Student: A phenylalanine sits midway along an exposed strand of this target, the Lon proteolytic domain-containing protein from Mesangiospermae. How does our minibinder meet it?

The target: MISSFLEFPIPNNVAFIGEIGLGGELRMVPKMEKRVSTVAKLGYKKCVVPKLAEKSLEGLDFGEIEILACKNLKEVINTVFVADG

The starting binder: SEEEWRVRTKRGNRGIMTLRFDEDGWHVVEVRLKSGTAVLVEFPSPESAPAAMRLAMAMVNALDQ

Backbone model:
Amino acid sequence: MISSFLEFPIPNNVAFIGEIGLGGELRMVPKMEKRVSTVAKLGYKKCVVPKLAEKSLEGLDFGEIEILACKNLKEVINTVFVADG
Amino acid sequence: SEEEWRVRTKRGNRGIMTLRFDEDGWHVVEVRLKSGTAVLVEFPSPESAPAAMRLAMAMVNALDQ
């Protein structure tokens, strides 16, 4: 388990996975589970996903990453960043 | 393909925005500030790139404390 992760600092980072519609709505993309797993391995602390993907990701273990489900772009900005104040 | 731009946050902090289009159909925009703060937006369609770039800037501005 000795790793070089101790040599590179990872700041508080947020990842987003999804498709953004013209009206700002968030749509699912294929392979949500694999994509979330990938960003978790990259060291992101939070991952925003479309609200409709929330159920498909329930019960899965991605480690320490926090999964945040949002319906649209406005909700992403107002909920993800303001709520943790 | 891969494109890079210099960007600044609202507070004036400098960073690099990188836009990468993958032939597997998965595209990424990353904004990384000199401070080390980074955000990543993964999107499935090239026509979503402008929205993804706007989201990445909005996210990094919110994190830029």
């Amino acid at each position: 388990m000795i790793s070089s992760f101790l040599e590179f600092p990872i700041p508080n980072n947020v990842a987003f996975i999804g498709e953004i519609g013209l009206g700002g709505e968030l749509r699912m993309v294929p392979k949500m589970e694999k994509r979330v797993s990938t960003v978790a391995k990259l060291g992101y602390k939070k991952c925003v996903v479309p609200k409709l993907a929330e159920k498909s990701l329930e019960g899965l273990d991605f480690g320490e990453i926090e999964i945040l489900a949002c319906k649209n772009l406005k909700e992403v900005i107002n909920t993800v960043f303001v709520a943790d104040g | 393909s891969e494109e890079e731009w210099r960007v600044r946050t609202k507070r004036g902090n400098r960073g690099i925005m990188t836009l990468r289009f993958d032939e597997d159909g998965w595209h990424v925009v990353e904004v990384r500030l000199k401070s080390g703060t980074a955000v990543l937006v993964e999107f499935p369609s090239p026509e979503s790139a402008p929205a993804a770039m706007r989201l990445a800037m909005a996210m990094v501005n919110a994190l830029d404390q």

Tutor: That is target Phe16. The binder's fourth strand pairs with the target backbone at Val14, Phe16 and Gly18, while its helix covers Phe16 and reaches target Phe81. Every structure and binding effect here is predicted by computation, not measured.

Student: Each trial mutates the baseline, the best binder so far. What about L40W? Binder Leu40 makes backbone hydrogen bonds to target Val14 and Phe16 and rests against Tyr44.

Tutor: The rank is essentially unchanged, so leucine stays. Tryptophan keeps those contacts and adds target Ala15, Val39 and Leu42. There seems to be room for a large ring, but little reward.

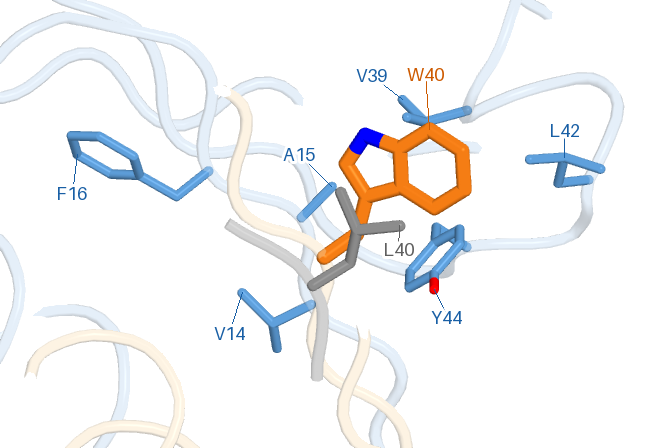
L40W near target Val14, Ala15, Phe16, Val39, Leu42 and Tyr44, with the old side chain gray, the new one orange and the target blue. The close-ups each come from a single predicted structure, whose polar contacts are dashed; the text follows the consensus of the predictions, so the two can differ.

Student: And S48K? Ser48, in the binder's helix, only grazes target Glu19 and Ile20.

Tutor: It ranks worse, and the complex cannot be modelled with confidence. Lysine might seem a natural partner for Glu19, but without a reliable structure the cause stays open.

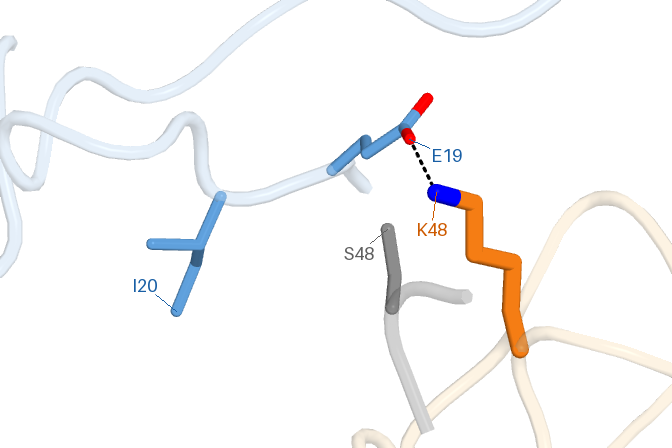
S48K beside target Glu19 and Ile20.

Student: What of E2K? Glu2, on the binder's first strand, has no lasting contact with the target.

Tutor: This is expected to be a stronger binder and becomes the baseline. Lys2 makes no lasting contact either. Elsewhere, binder Asp22 and Asp24 gain salt bridges to target Arg35, and binder Trp26 reaches target Ile17. Any benefit is presumably indirect.

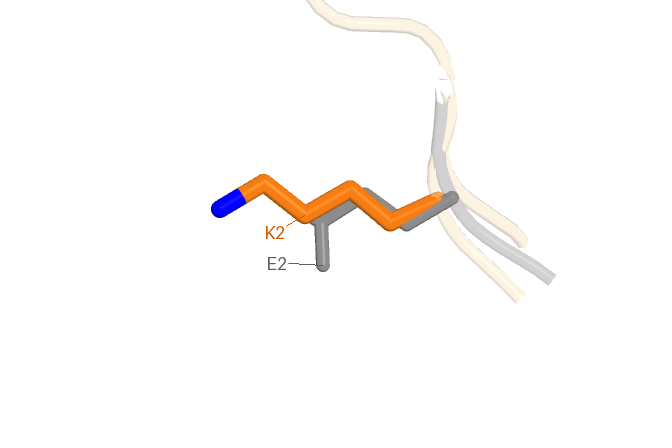
E2K, with no target residue near enough to draw.

Student: In S45R, the binder's loop serine that hydrogen-bonds to target Glu19 becomes arginine. How does that fare?

Tutor: It ranks worse. Arginine forms a salt bridge with Glu19, but binder Asp22 and Asp24 lose theirs to target Arg35. The new ion pair may not repay that disruption.

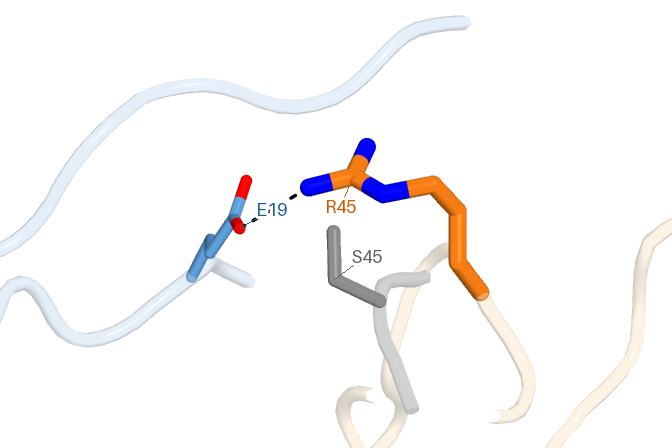
S45R beside target Glu19.

Student: Then E42M? Binder Glu42 pairs its backbone with target Phe16 and Gly18 and forms a salt bridge with Arg35.

Tutor: It ranks better and is carried forward. Methionine keeps the backbone bonds and lies against target Ile17 and Arg35. A flexible, nonpolar side chain probably suits this spot, while the binder's aspartates can still answer the arginine's charge.

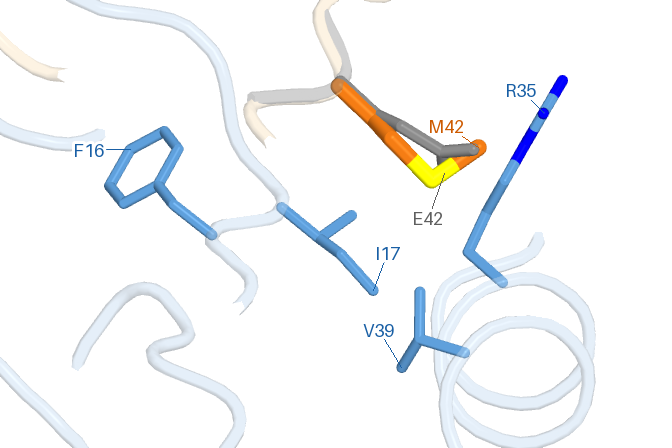
E42M among target Phe16, Ile17, Arg35 and Val39.

Student: How about L40M? Besides its strand pairing, binder Leu40 now touches target Ala15 and Tyr44.

Tutor: It ranks about level, and the baseline stands. Methionine retains these contacts and reaches target Leu42. As with tryptophan, extra reach appears to buy little.

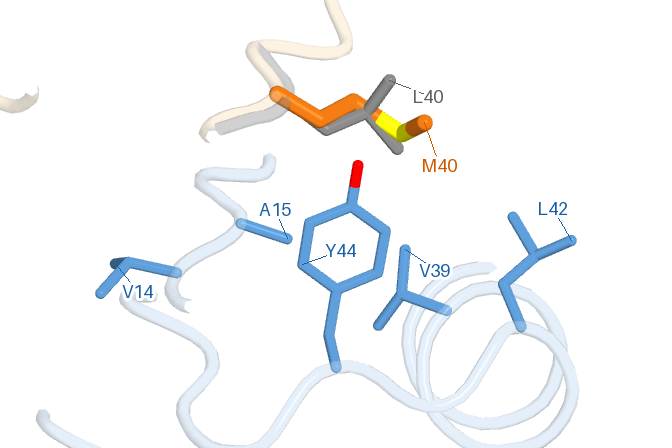
L40M near target Val14, Ala15, Val39, Leu42 and Tyr44.

Student: What does V39L/A52F do? Binder Val39 skims target Val14 and Tyr44, and binder Ala52 skims target Ile20.

Tutor: The pair is expected to give a weaker binder. The leucine meets target Val14, and the phenylalanine meets Glu19 and Ile20. However, binder Ser48, Ala51 and Leu55 lose their contacts with target Glu19, Ile20 and Phe16, respectively. Added bulk may displace the helix, though neither mutation can be singled out.

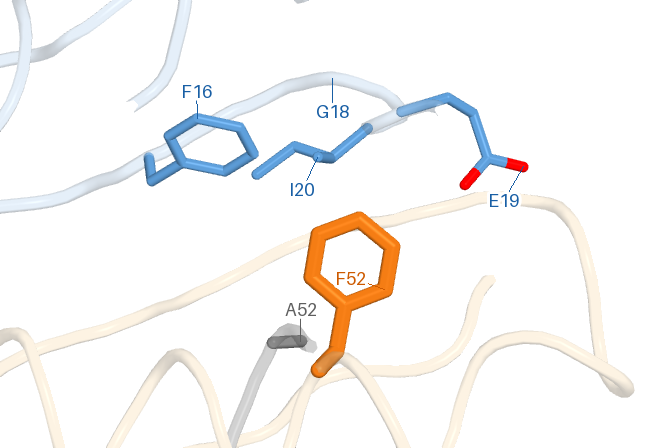
A52F near target Phe16, Gly18, Glu19 and Ile20.

Student: And L63K? Leu63, near the end of the binder's helix, lies against target Asn13, Val14 and Val80.

Tutor: The rank hardly moves, so leucine remains. Lysine still touches both valines, plausibly using its hydrocarbon stem while its charge stays in water.

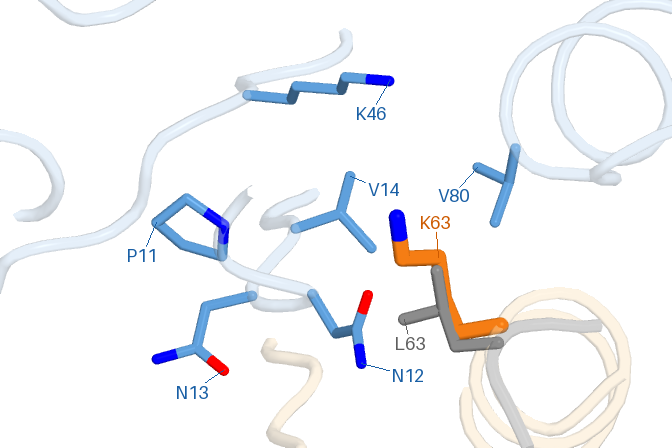
L63K near target Pro11, Asn13, Val14 and Val80.

Student: What about A38S/F43M? Binder Ala38 pairs its backbone with target Asn13 and Val14, and binder Phe43 only brushes target Gly18.

Tutor: Together they rank better and enter the baseline. Serine keeps the pairing with Val14, while methionine settles against target Phe16 and Ile20. Binder Met42 shifts from target Ile17 and Arg35 to Val39, and binder Asp24 gains a salt bridge to target Lys31. Flexible Met43 may fit the nonpolar patch better than a rigid ring, but the credit cannot be divided.

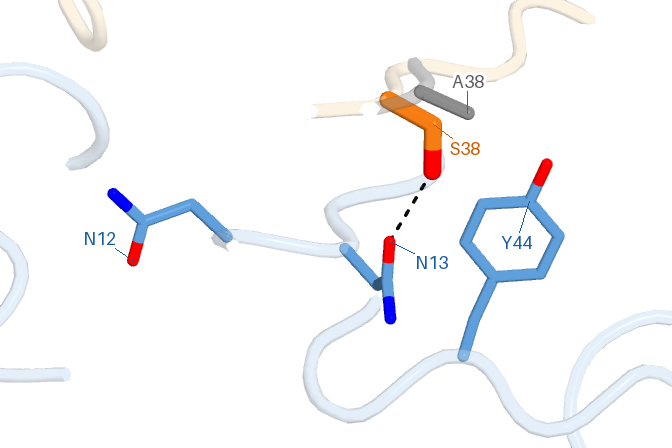
A38S near target Asn12, Asn13 and Tyr44.

Student: And L63V, with binder Leu63 now resting on target Val14 and Val80?

Tutor: There is no clear change in rank, and it is not adopted. The shorter side chain leaves both valines and touches target Asn13. Together with the lysine result, this suggests a tolerant position.

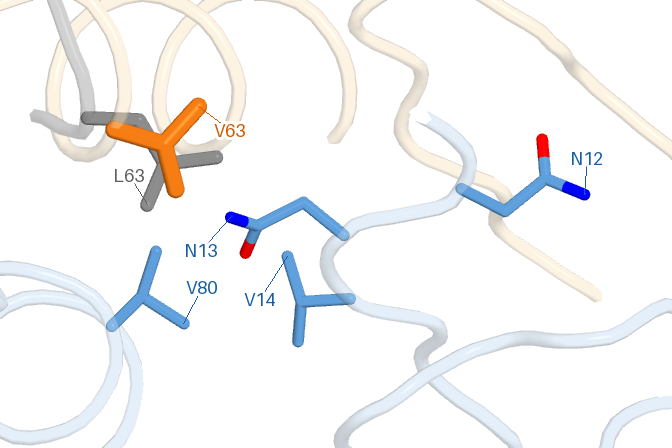
L63V near target Asn12, Asn13, Val14 and Val80.

Student: D22N replaces a binder aspartate that forms a salt bridge with target Arg35. What follows?

Tutor: It is expected to be a much weaker binder. Asparagine scarcely reaches Arg35. Binder Trp26 also loses target Pro30, and binder Ser45 loses its hydrogen bonds to target Glu19. Since asparagine is similar in size but neutral, the negative charge probably helps anchor this region.

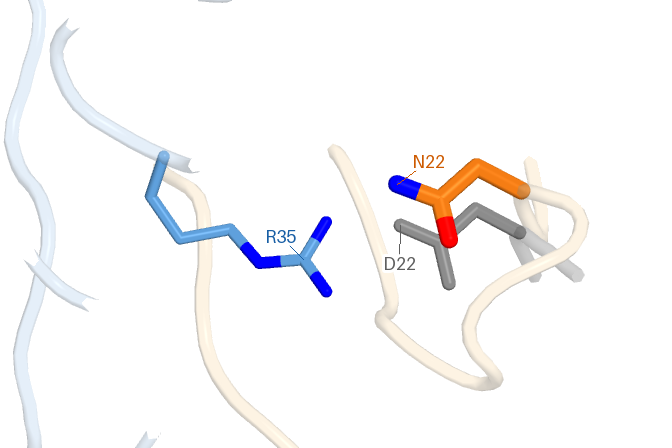
D22N beside target Arg35.

Student: How does P44L compare? Pro44, in a binder loop, sits against target Glu19 and Val29.

Tutor: It ranks worse. Leucine makes a backbone hydrogen bond to Glu19 and touches target Pro30, but binder Trp26 loses Pro30 and binder Asp24 loses target Lys31. Proline's rigidity may help hold the neighboring contacts in place.

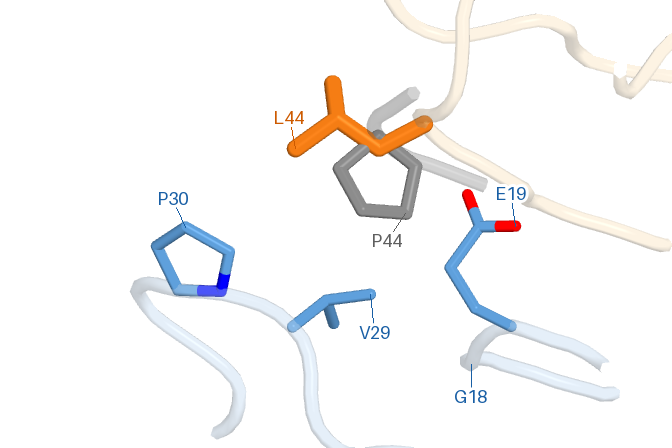
P44L near target Gly18, Glu19, Val29 and Pro30.

Student: What about E30N? Glu30, on the binder's third strand, has only marginal contact with target Tyr44.

Tutor: A weaker binder is expected. Asparagine hydrogen-bonds to Tyr44, as does binder Ser38, while binder Ala62 loses target Val80. These contacts do not clearly explain the decline.

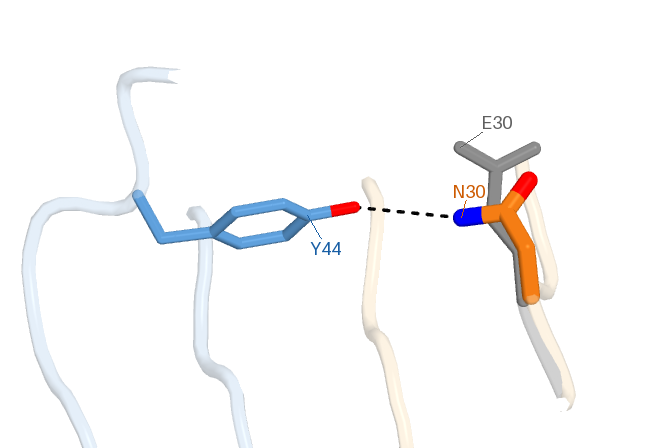
E30N beside target Tyr44.

Student: And V39M alone? Binder Val39 still just brushes target Val14 and Tyr44.

Tutor: That ranks far worse. Methionine presses on Val14, while binder Met59, Ala62 and Gln65 lose target Val14, Val80 and Phe81, respectively. A longer side chain here may crowd the helix away, which would also fit the decline with V39L/A52F.

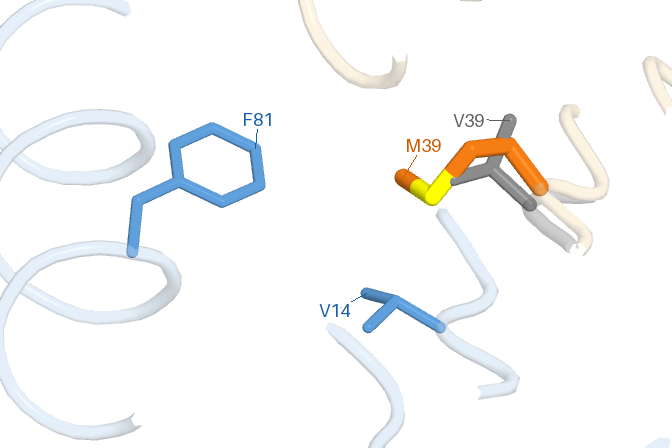
V39M near target Val14 and Phe81.

Student: What happens with W26F/L40I? Binder Trp26 spans target Ile17, Val29, Pro30 and Arg35, and binder Leu40 pairs with the target strand and touches Ala15 and Tyr44.

Tutor: The combination ranks worse. Phenylalanine keeps only Val29 and Arg35. Isoleucine preserves leucine's contacts, but the binder's helix loses some hold on target Val80 and Phe81. The smaller ring may cover too little, although isoleucine could also contribute.

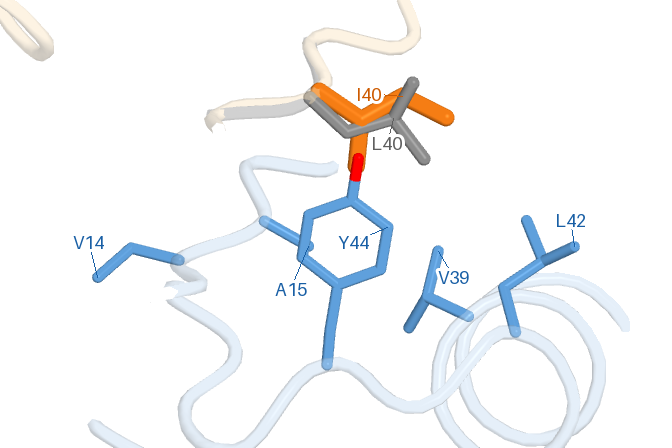
L40I near target Val14, Ala15, Val39, Leu42 and Tyr44.

Student: And E30N/L55M? Binder Glu30 is barely in reach of target Tyr44, and binder Leu55 leans on target Phe16.

Tutor: This is expected to be a weaker binder. Asparagine again bonds to Tyr44, and methionine adds target Ile20, but binder Met59, Ala62 and Leu63 lose target Val80. E30N ranks worse by itself, so methionine's share is uncertain.

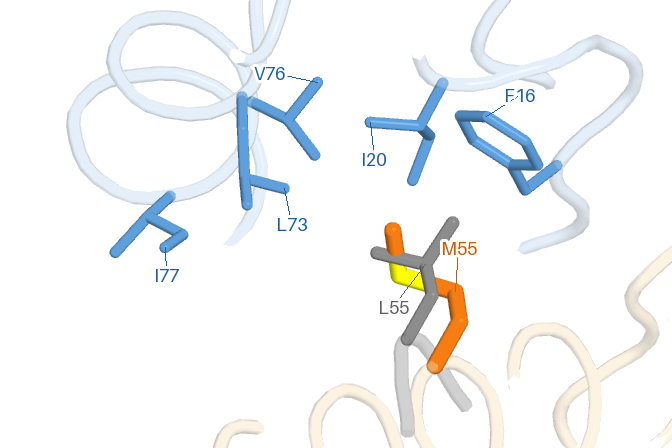
L55M among target Phe16, Ile20, Leu73, Val76 and Ile77.

Student: What does L55I do to that same leucine against target Phe16?

Tutor: It ranks worse, even though isoleucine touches target Ile20 and Leu73 as well as Phe16. Isoleucine branches close to the backbone, which helices tend to disfavor, and that may outweigh the extra contact.

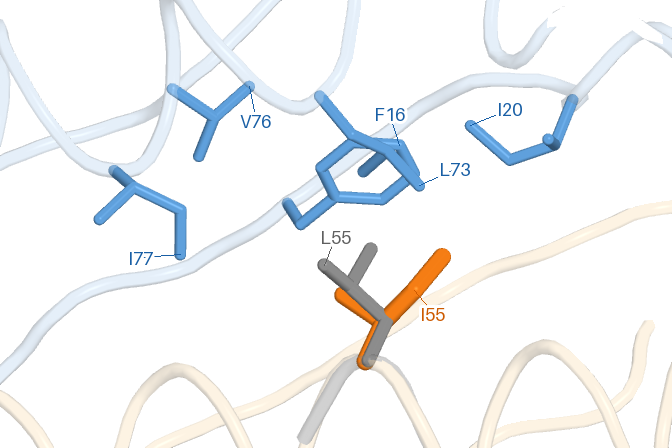
L55I among target Phe16, Ile20, Leu73, Val76 and Ile77.

Student: How about L55A/L63W? Binder Leu55 covers target Phe16, and binder Leu63 touches target Val14 and Val80.

Tutor: A much weaker binder is expected. Alanine has no lasting target contact, and tryptophan meets target Val14 and Phe81. Binder Ser45 loses target Glu19, and binder Met59 loses Val14. A gap beside Phe16 is a plausible cause, but the bulky tryptophan may matter too.

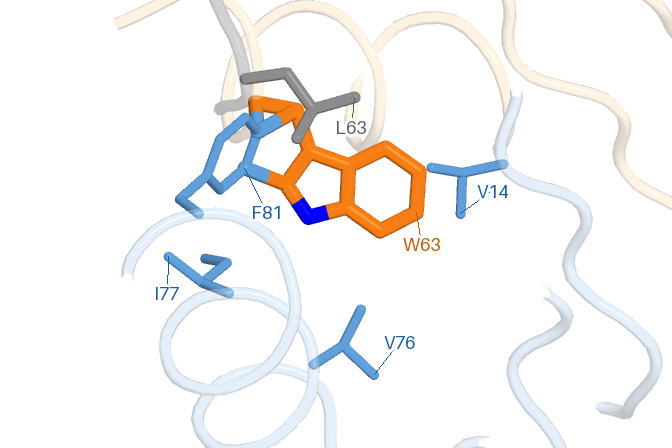
L63W near target Val14, Val76, Ile77 and Phe81, with the old binder laid onto the new pose.

Student: And L40V? Binder Leu40 still pairs with target Val14 and Phe16 and touches Ala15 and Tyr44.

Tutor: It ranks worse, though valine keeps the same partners, so the contacts offer no explanation. Perhaps this spot prefers a longer side chain without a branch beside the backbone. That would fit the level results for tryptophan and methionine and the decline in the isoleucine pair.

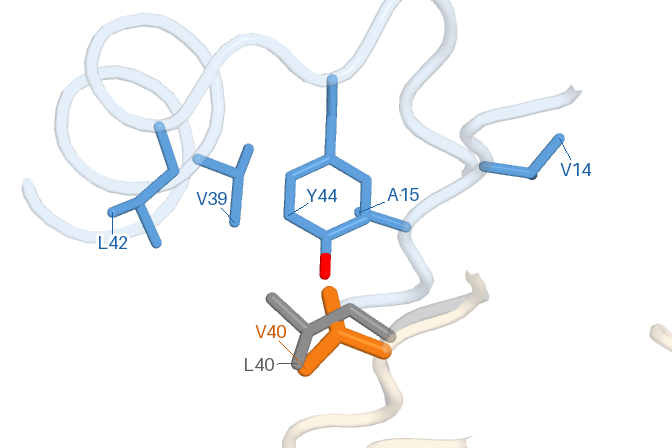
L40V near target Val14, Ala15, Val39, Leu42 and Tyr44.

Student: Which design comes out best overall?

Tutor: The one carrying E2K/A38S/E42M/F43M. It ranks far better than the start, and its interface is predicted with confidence.

Its sequence: SKEEWRVRTKRGNRGIMTLRFDEDGWHVVEVRLKSGTSVLVMMPSPESAPAAMRLAMAMVNALDQ

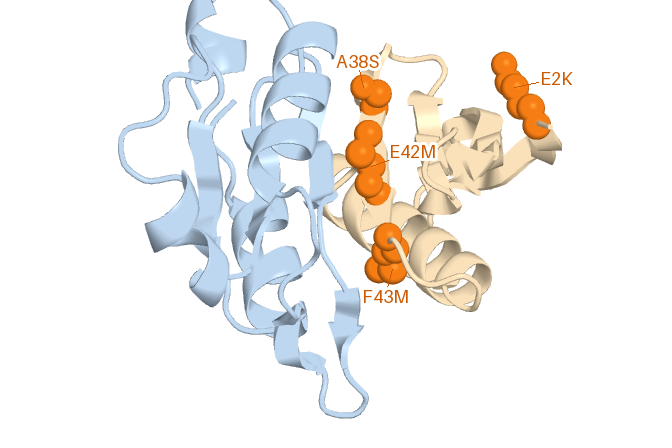
The final complex, with the target pale blue, the binder pale orange and the side chains that differ from the start as orange spheres.

Student: So what does this target want from a binder?

Tutor: The predictions favor a strand that pairs with target Val14, Phe16 and Gly18, surrounded by well-fitted nonpolar side chains. On that binder strand, they favor a compact valine at 39, leucine or a longer nonpolar residue at 40, and methionine at 42. Methionine at 43 is favored in company with Ser38. In the binder's helix, Leu55 and Met59 cover target Phe16, and the far end rests on Val80 and Phe81, with some freedom at binder position 63.

Target Arg35 and Lys31 call for acidic partners, with the clearest evidence for binder Asp22 opposite Arg35. Binder Trp26 supplies a broad ring over target Val29 and Pro30, while binder Pro44, Ser45 and Ser48 suit the surface around target Glu19. Away from the interface, lysine is favored at binder position 2.

The predictions argue against neutralizing binder Asp22, enlarging its Val39, replacing its Pro44 or Leu55, or putting asparagine at 30 or valine at 40. They also disfavor long, positive side chains at 45 and 48. An added contact is a poor guide by itself, so check what the rest of the interface gives up for it.